The target is a lysozyme from Prosthecobacter sp.

Target sequence: MPRQVNNATLELVRSFEGLYLEAYRDEAGVWTIGYGHTGFDIAGGAVKPGRKLADENEALAILRVDLDNVAKDVEKLLLIRPKAELNDNQFGALVSFAFNVGIGNLEKSALLRRLNGRDYLGTIPEFAKWNRCNGKVLRGLTRRRNAEAALFCSFPPPVISAS

Starting design, a nanobody, numbered sequentially from its first residue: QVQLQESGGGLVQAGGSLRLSCAVSGITVSTNFMYWYRQAPGKQRELVAIIAPGGNTQYADSAKGRFTISRDNTKNTVYLQMDNLKPEDTAVYYCNAIIGIDSYWGQGTQVTVSS

Computed backbone of the complex, before any changes:
């Protein structure tokens, strides 16, 4: 089964992405909508000037698809077996990280190397190192990395099994 | 300006206990990850304990069950309680905070465990 992110992960990403119901250009000039969505939405339409979403529910639906796509890419990079050894909060923290910094940055990170070597403890401080944009430390990225590390560090509530 | 100052190290017999303290200024210990590392002579620095902003703790296998990381938010201080100490625990112990690219370290405090 393709692994999906849990609700804690969705809420974490939602909390750090601003909600925009109308398309806007980000700092790099990329048309963006919803919760940090670029490219094509669920309906297959490109984000362009004048694109509007009906409400937050539409933005969340797009975000869930975006996170599921990143989750597939993250799973390809994970070497841990059995897959359930990595709990849903740990998995979600990685997906949130890759969503924000890019899958290529996760792939080359010491974070991923430590995790794939089962150095779970040493993985936690690696999140904090990824708080720069264009060479500058951003306070928002620092807070975001700390929230992702905290999610990785936390235990999920008692699980109702979903086989 | 972030500053960390360790104290509480010393010489102790095997089976004994020590409590290390890390006085922190420039950041709030309750809202940041705080770490204890150690470095034995000729070895690489190793992570020993973590306390997360929400209070969750994590430990190296070598420390689990014997060491307890905690904090006092009113004193902005982090602690490492070390029980049932072994000669293998002999090292310089460092308090650490990581804020983006910047890693802040104290000067270290020596712990020596005699057999």
């Amino acid at each position: 089964m393709p692994r999906q992110v849990n609700n804690a992960t969705l809420e974490l990403v939602r909390s750090f992405e601003g909600l925009y119901l109308e398309a806007y250009r980000d700092e790099a000039g990329v048309w963006t909508i919803g919760y940090g969505h670029t490219g094509f939405d669920i309906a297959g339409g490109a984000v362009k000037p004048g694109r509007k979403l009906a409400d937050e529910n539409e933005a969340l639906a797009i975000l869930r698809v975006d996170l599921d796509n990143v989750a597939k890419d993250v799973e390809k990079l994970l070497l841990i077996r059995p897959k359930a050894e990595l709990n849903d909060n740990q998995f979600g923290a990685l997906v949130s990280f890759a969503f924000n910094v890019g899958i290529g940055n996760l792939e080359k990170s010491a974070l991923l190397r430590r995790l794939n070597g089962r150095d779970y403890l040493g993985t936690i401080p690696e999140f904090a190192k990824w708080n720069r944009c264009n060479g500058k430390v951003l306070r928002g990225l620092t807070r975001r990395r700390n929230a992702e590390a905290a999610l990785f560090c936390s235990f999920p509530p008692p699980v109702i099994s979903a086989s | 300006q972030v500053q960390l100052q360790e104290s509480g190290g010393g010489l102790v017999q095997a089976g004994g206990s020590l409590r290390l303290s890390c006085a922190v200024s420039g950041i709030t210990v309750s809202t940041n990850f705080m770490y204890w590392y150690r470095q034995a002579p000729g070895k690489q620095r190793e992570l020993v304990a973590i306390i997360a902003p929400g209070g969750n703790t994590q430990y190296a296998d070598s420390a689990k069950g014997r060491f307890t990381i905690s904090r006092d938010n009113t004193k902005n201080t982090v602690y490492l309680q070390m029980d049932n100490l072994k000669p293998e625990d002999t090292a310089v112990y460092y308090c650490n905070a990581i804020i983006g690219i910047d890693s802040y370290w104290g000067q270290g405090t020596q712990v020596t465990v005699s057999s």

The structures are computed models, and whether a swap strengthened, weakened or left binding unchanged was also judged by computation, not measured at the bench.

## F33Y with G100M

The first variant made two swaps in the starting design. Binder Phe33, in CDR1, packed its aromatic ring against target residues Ile124, Asn146, Ala149, Ala150 and Cys153. Binder Gly100, in CDR3, only grazed target Ala128, Lys129 and Asn131. Tyrosine adds a hydroxyl to the ring at 33, and methionine puts a long side chain where glycine had none.

The modelled interaction got much weaker, and the starting design remained the working design. No reliable placement emerged for either new residue. Crowding by Met100 is a plausible cause, though the pair was not separated.

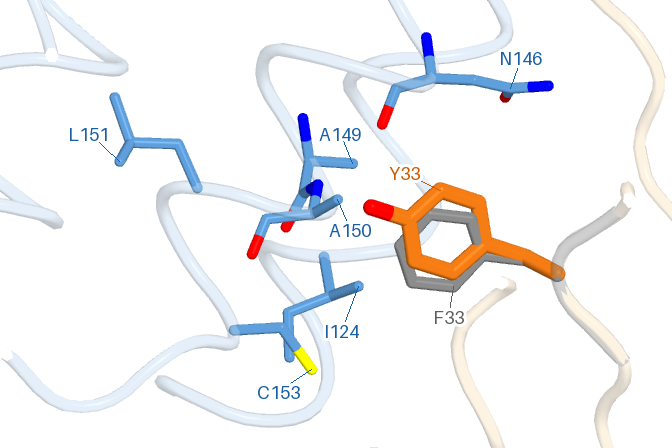
F33Y laid onto the earlier design's pose, with the old side chain gray, the new one orange and target residues including Ile124, Asn146 and Ala149 blue. Only one of the repeated predictions is pictured each time, with dashes for its possible hydrogen bonds; only those that persist from model to model count as bonds in the text.

## I50W with Y59W

Both swaps fell in or beside CDR2. Binder Ile50 packed on target Leu121 and Ile124, while binder Tyr59 made only slight contact with Leu121. Each was replaced by tryptophan, the largest side chain available.

The modelled interaction became much weaker, so the working design did not change. The model could not settle on a binding arrangement. Tryptophan is greasy enough for this surface, so size may have been the problem, at one position or both.

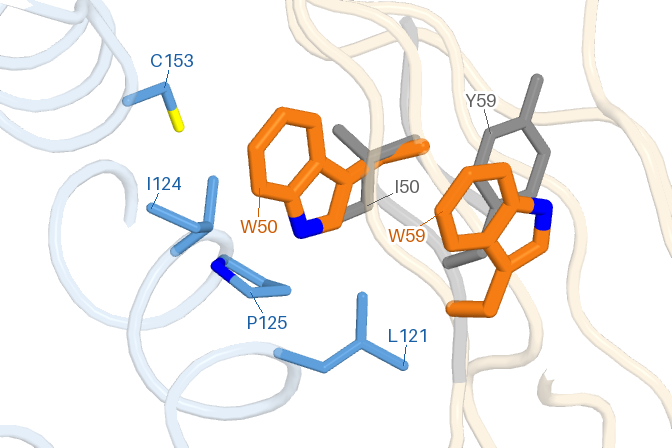
I50W and Y59W beside target Leu121, Ile124, Pro125 and Cys153.

## I50R with I98F

Binder Ile50, packed on target Leu121 and Ile124, became arginine. In CDR3, binder Ile98, which lightly touched target Pro125 and Ala128, became phenylalanine.

Again the modelled interaction was much weaker, and the working design stood. Neither new side chain had a trustworthy position. A likely contributor is the charge of Arg50, poorly matched to the greasy Leu121 and Ile124, but Phe98 changed at the same time.

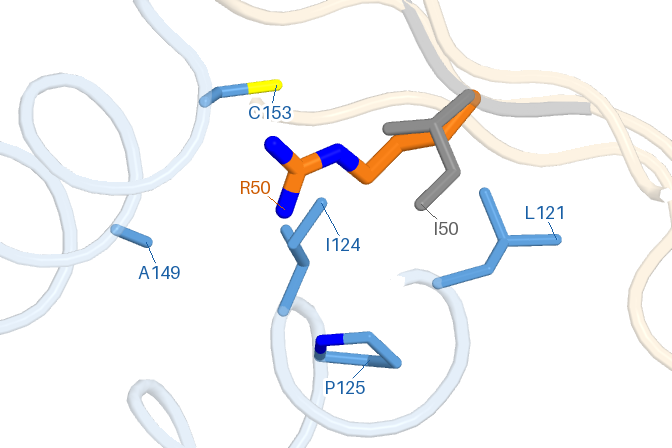
I50R laid onto the earlier design's pose, near target Leu121, Ile124 and Pro125.

## Y59K

This variant carried a single swap. Binder Tyr59 sat at the edge of the interface, brushing target Leu121, and lysine replaced its aromatic ring with a flexible, positively charged chain.

The modelled interaction got weaker, and the working design was kept. Lys59 still brushed Leu121 and nothing more. Since the swap was made alone, the loss belongs to it; a charged chain probably suits a leucine less well than an aromatic ring does.

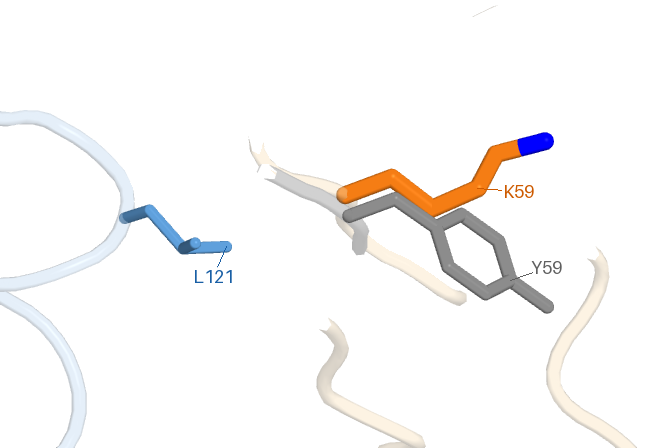
Y59K beside target Leu121.

## F33Y with G100D

Tyrosine was placed at binder position 33 once more, where Phe33 packed on target Ile124, Asn146, Ala149, Ala150 and Cys153. This time its partner was aspartate at Gly100, the CDR3 position that skimmed target Ala128, Lys129 and Asn131.

The modelled interaction stayed about the same, so neither swap was carried forward. Tyr33 hydrogen-bonded to the backbone of target Asn146 and Ala150 and packed on Asn146 and Ala149. Asp100 formed a salt bridge with target Arg132 and packed on Val137. Binder Ala52 and Asn56 also reached Phe155, and Ile98 packed on Pro125. These gains may have been offset by the contacts Phe33 had made with Ile124 and Cys153.

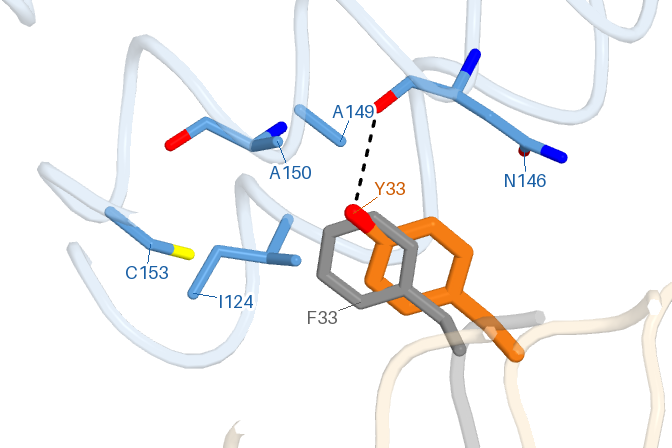
F33Y beside target Ile124, Asn146, Ala149, Ala150 and Cys153.

## F33L with N56W and I101Q

Three swaps came together. Binder Phe33, packed on the target's Ile124, Asn146, Ala149, Ala150 and Cys153, became leucine. Binder Asn56, in CDR2 and in light contact with target Cys153 and Ser154, became tryptophan. Binder Ile101, in CDR3 and packed on target Arg132, became glutamine.

The modelled interaction fell off sharply, leaving the working design in place. None of the three had a dependable position in the model. A bulky Trp56 or the polar Gln101 could each have contributed, but the trio cannot be untangled.

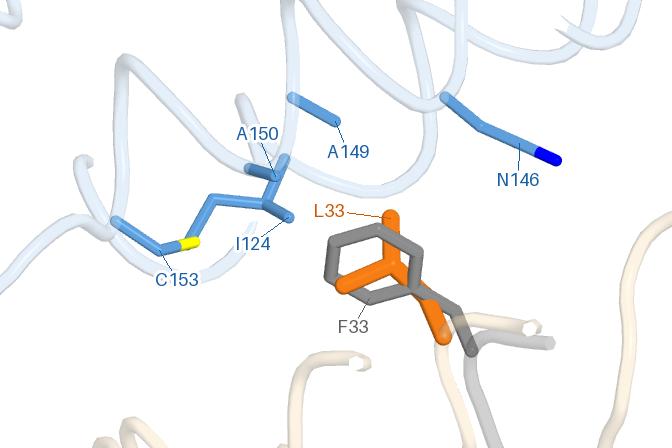
F33L beside target Ile124, Asn146, Ala149, Ala150 and Cys153.

## Y35S with I101F

Binder Tyr35, in CDR1, packed on target Pro125, and serine cut it back to a small polar group. Binder Ile101, packed on target Arg132, was enlarged to phenylalanine.

This pair made the modelled interaction much weaker, and the working design went on unchanged. The binding arrangement was no longer well defined. Serine has too little surface to replace a tyrosine ring against proline, which may explain part of the loss; the share due to Phe101 is unknown.

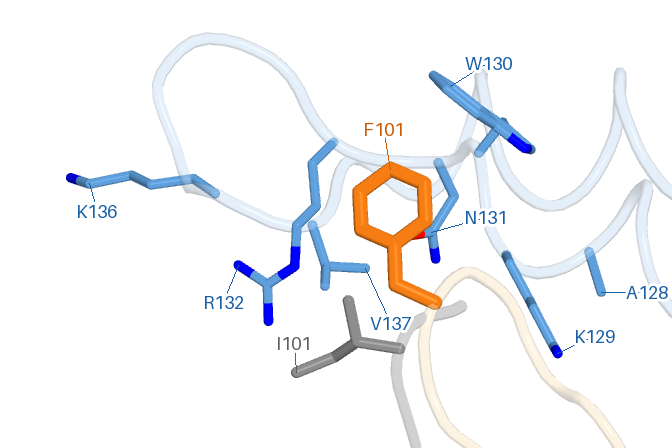
I101F laid onto the earlier design's pose, near target Arg132, Lys136 and Val137.

## G100R

Only binder Gly100 changed here. It lay close to target Ala128, Lys129 and Asn131 without firm contact, and arginine gave it a long, positively charged side chain.

The modelled interaction was much weaker, and the working design held its place. With no partner swap, the loss can be assigned to Arg100, although its position was not resolved. Positive charge near target Lys129 and Arg132 is a likely handicap, as is added bulk. Asp100, of opposite charge, had been tolerated alongside F33Y.

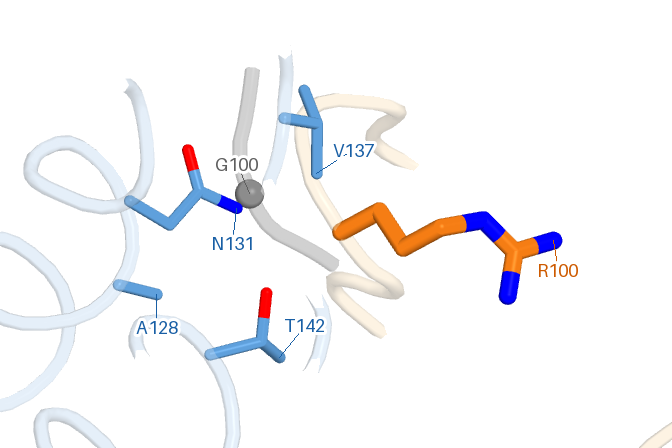
G100R near target Ala128, Asn131, Val137 and Thr142.

## F33S with N56Q

Binder Phe33, with its packing on target Ile124, Asn146, Ala149, Ala150 and Cys153, was reduced to serine. Binder Asn56, lightly touching target Cys153 and Ser154, was lengthened to glutamine.

The outcome was a much weaker modelled interaction, with no change to the working design. No convincing placement remained for either residue. Serine is small and polar, so it probably could not replace the greasy contacts of Phe33, though Gln56 may also have mattered.

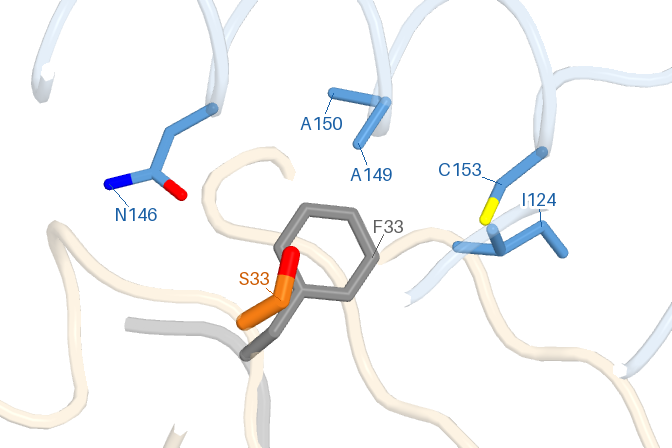
F33S beside target Ile124, Asn146, Ala149, Ala150 and Cys153.

## T31S with F33H and Y35E

All three swaps were in CDR1. Binder Thr31, which grazed target Asn146, became serine. Phe33, packed on target Ile124, Asn146, Ala149, Ala150 and Cys153, became histidine, and Tyr35, packed on target Pro125, became glutamate.

The modelled interaction got much weaker, and the working design was retained. The loop's new contacts could not be modelled with confidence. Two aromatic residues had given way to more polar ones facing a largely greasy surface, a reasonable though unseparated explanation.

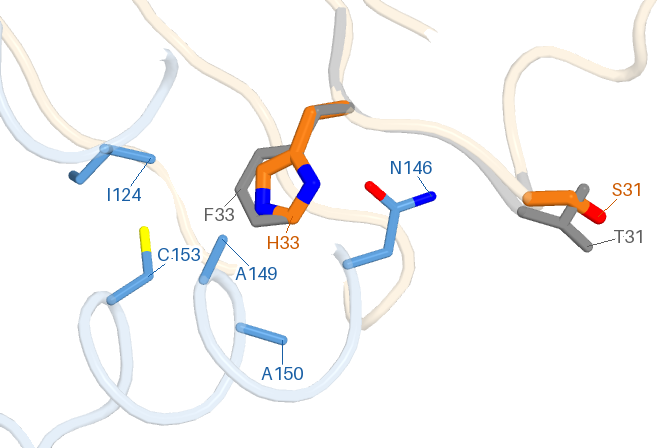
F33H and T31S laid onto the earlier design's pose, near target Asn146, Ala149 and Ala150.

## Q58E with Y59R

Binder Gln58, in CDR2, packed on target Ile124 and Cys153 and hydrogen-bonded to the backbone of Cys153. It became glutamate. Its neighbour Tyr59, brushing target Leu121, became arginine.

The modelled interaction weakened, and the working design stayed as it was. Glu58 packed only on Ile124, without the hydrogen bond to Cys153, while Arg59 still just brushed Leu121. That lost bond may account for some of the drop, and Arg59, charged like the unsuccessful Lys59, may account for the rest.

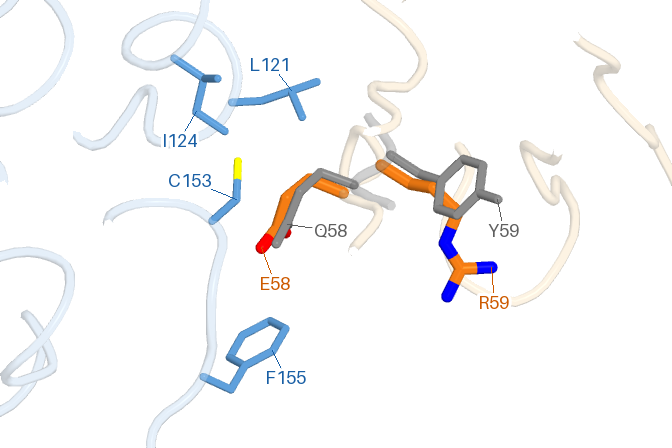
Q58E and Y59R near target Leu121, Ile124, Cys153 and Phe155.

## G54F with I98G

Binder Gly54, in CDR2, had no steady contact with the target, and phenylalanine gave it a large aromatic ring. Binder Ile98, in CDR3, lightly touched target Pro125 and Ala128, and glycine removed its side chain.

The modelled interaction got stronger, and both swaps entered the working design. Phe54 still had no lasting target contact, and Gly98 merely skimmed Ala128 and Asn146. Elsewhere, binder Asp102 formed a salt bridge with target Arg132. That pairing of opposite charges may have helped, but the contacts do not show which swap deserves credit.

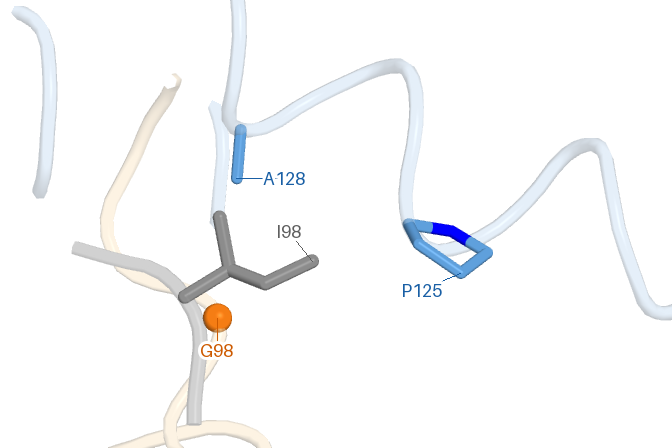
I98G near target Pro125 and Ala128.

## Q58R with G98I and I101E

In the updated working design, binder Gln58 hydrogen-bonded to the backbone of target Cys153, Gly98 skimmed Ala128 and Asn146, and Ile101 lightly touched Ala128, Lys129 and Arg132. They became arginine, isoleucine and glutamate, so position 98 returned to its starting residue.

The modelled interaction was weaker, and the working design kept Gln58, Gly98 and Ile101. Arg58 held the hydrogen bond and packed on Ile124, Cys153 and Phe155. Glu101 packed on Val137, Ile98 grazed Ala128, and binder Ala52 and Asn56 packed on Cys153 and Ser154. The salt bridge from Asp102 to Arg132 disappeared, a possible cost, but the contacts alone do not fully explain the result.

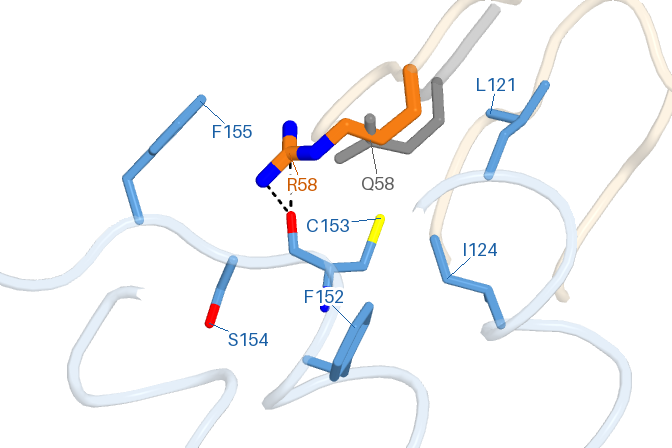
Q58R near target Leu121, Ile124, Cys153, Ser154 and Phe155.

## A52N with I99A

Binder Ala52, in CDR2, had no steady target contact and became asparagine. Binder Ile99, in CDR3, lightly touched target Ala128, Asn131 and Thr142 and was trimmed to alanine.

The modelled interaction weakened, so neither swap was kept. Asn52 grazed target Ala150, Ala99 touched only Ala128, and binder Ile101 now packed on Arg132. The smaller Ala99 may have given up useful greasy surface, but this pair cannot say what Asn52 does by itself.

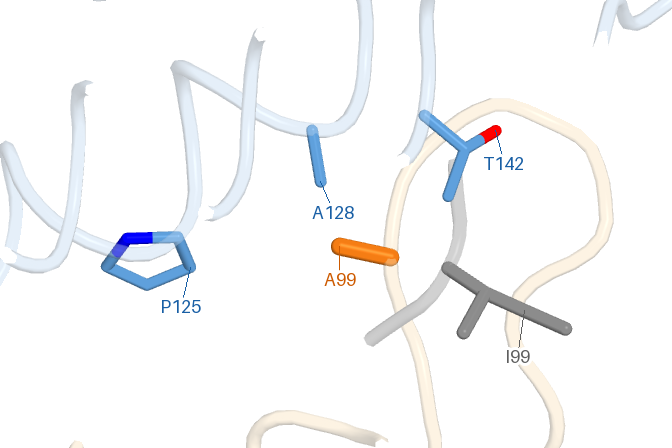
I99A near target Pro125, Ala128 and Thr142.

## F33L with I50V and Q58M

Binder Phe33 packed on target Ile124, Asn146, Ala149, Ala150 and Cys153 and became leucine. Ile50, packed on Leu121 and Ile124, became the slightly smaller valine. Gln58, hydrogen-bonded to the backbone of Cys153, became methionine.

The modelled interaction got stronger, and all three swaps joined the working design. Leu33 packed on Asn146 and Ala149, and Val50 on Leu121. Met58 packed on Tyr120, Leu121, Ile124 and Phe155. Binder Tyr35, Ala52 and Pro53 gained packing on Ile124, Cys153 and Ala150, while the salt bridge from Asp102 to Arg132 was lost. Greasy Met58 seems well suited to its neighbours, but the credit belongs to the trio.

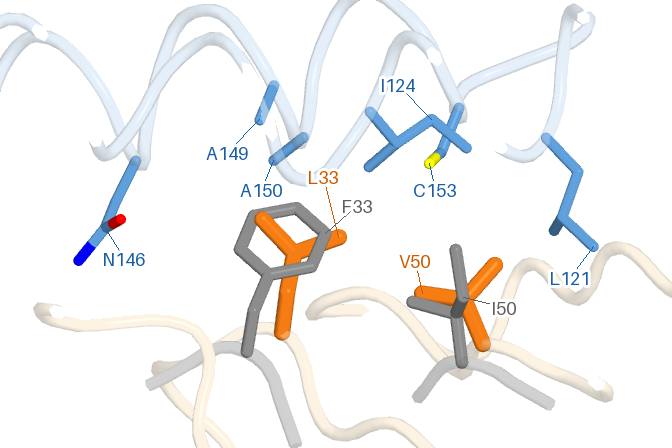
F33L and I50V near target Leu121, Ile124, Asn146 and Ala149.

## A52N

Asparagine returned at binder position 52, this time alone. In the current working design, Ala52 packed on target Cys153.

The modelled interaction became stronger, and Asn52 was carried forward. It hydrogen-bonded to Ser154 and to the backbone of Ala150, while packing on Ala150 and Cys153. Binder Asn56 also gained a hydrogen bond to Ser154, and Met58 packed on Cys153. Here the swap itself earned the gain, probably because a small polar side chain could bond without crowding.

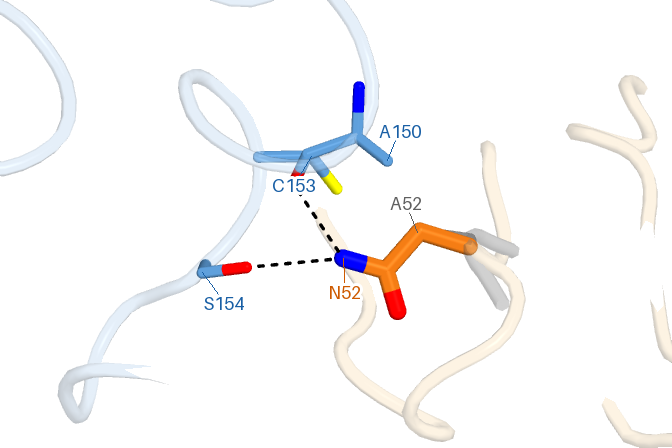
A52N near target Ala150, Cys153 and Ser154.

## N52Y with M58K

Binder Asn52 hydrogen-bonded to target Ser154 and the backbone of Ala150 and packed on Ala150 and Cys153; it became tyrosine. Binder Met58 packed on Tyr120, Leu121, Ile124 and Cys153; it became lysine.

The modelled interaction got much weaker, and the working design kept Asn52 and Met58. The model gave no dependable position for either replacement. Tyrosine may be too large for the asparagine site, and lysine brings charge to a greasy one, but their effects were not separated.

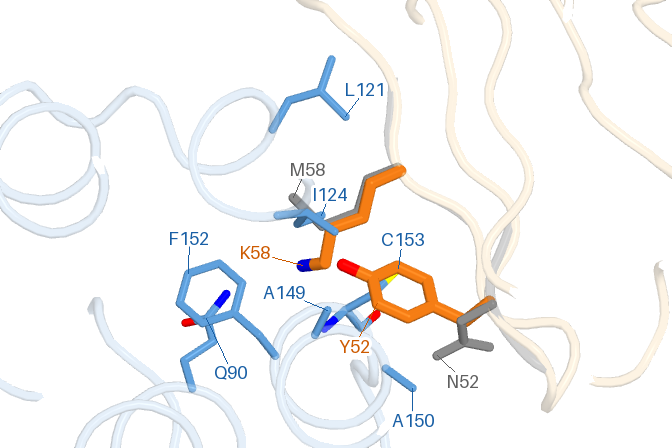
M58K and N52Y laid onto the earlier design's pose, near target Leu121, Ile124, Ala150 and Cys153.

## Y35I with F54V

Binder Tyr35 packed on target Ile124 and Pro125 and became isoleucine. Binder Phe54 only grazed Ala150 and Ser154 and became valine.

The modelled interaction was much weaker, so the working design remained unchanged. Ile35 had no steady target contact, Val54 only brushed Ser154, and binder Val50 no longer packed on Leu121. Asn56 exchanged its hydrogen bond to Ser154 for one to the backbone of Phe155. Losing the aromatic ring at 35 is the likeliest cause, though Val54 may have added to it.

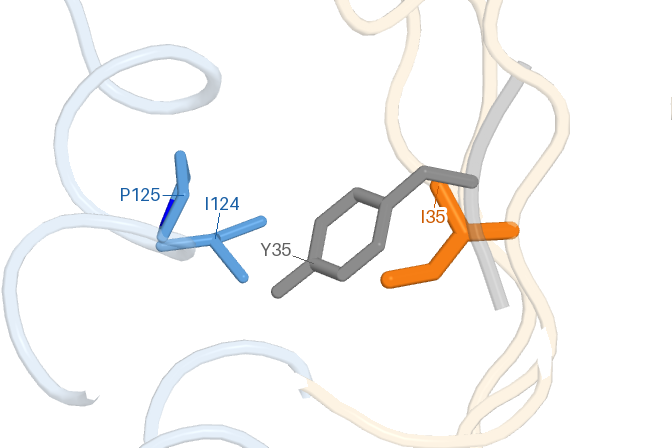
Y35I near target Ile124 and Pro125.

The best design overall was therefore the one reached with A52N. It carries F33L, I50V, A52N, G54F, Q58M and I98G, and its modelled interaction is much stronger than that of the starting design.

Final design: QVQLQESGGGLVQAGGSLRLSCAVSGITVSTNLMYWYRQAPGKQRELVAVINPFGNTMYADSAKGRFTISRDNTKNTVYLQMDNLKPEDTAVYYCNAGIGIDSYWGQGTQVTVSS

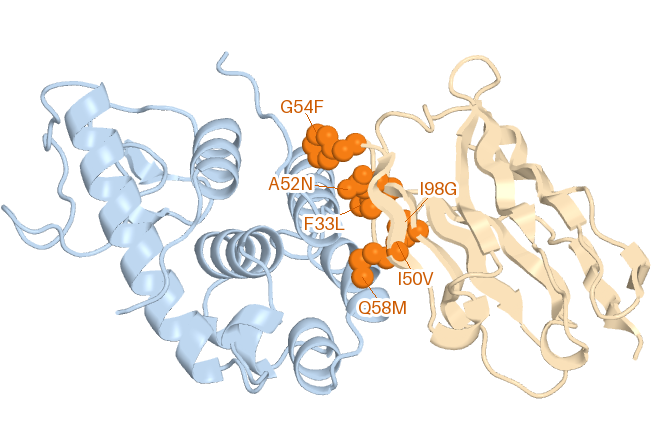
The whole final complex, with the target pale blue, the binder pale orange and the side chains that differ from the start shown as orange spheres.

## What this target wants from a binder

The predictions favor a mostly greasy binder surface against target Leu121, Ile124, Pro125, Ala149 and Ala150, with a few polar contacts at its edge near Ser154. At binder position 33, leucine worked within a successful trio and tyrosine held even beside Asp100, whereas variants with serine or histidine did poorly. Position 35 appears to need its tyrosine: serine, glutamate and isoleucine all appeared in much weaker variants, each alongside other swaps. Leu47, never changed, packs on Leu121 and Pro125.

In CDR2, position 50 seems to suit a modest greasy side chain such as valine, not tryptophan or arginine. Methionine at 58 fits its greasy surroundings, while variants with glutamate, arginine or lysine there were weaker. Asparagine at 52 has the clearest support, having helped when tested alone, although its benefit may depend on the residues around it. Asn56 adds a hydrogen bond to Ser154 and is best kept, and Tyr59 should not become lysine.

In CDR3, arginine at 100 is best avoided. An acidic residue can pair with target Arg132, but the final design does without that salt bridge. The value of Phe54 and Gly98 remains less certain, because they arrived together and touch the target little.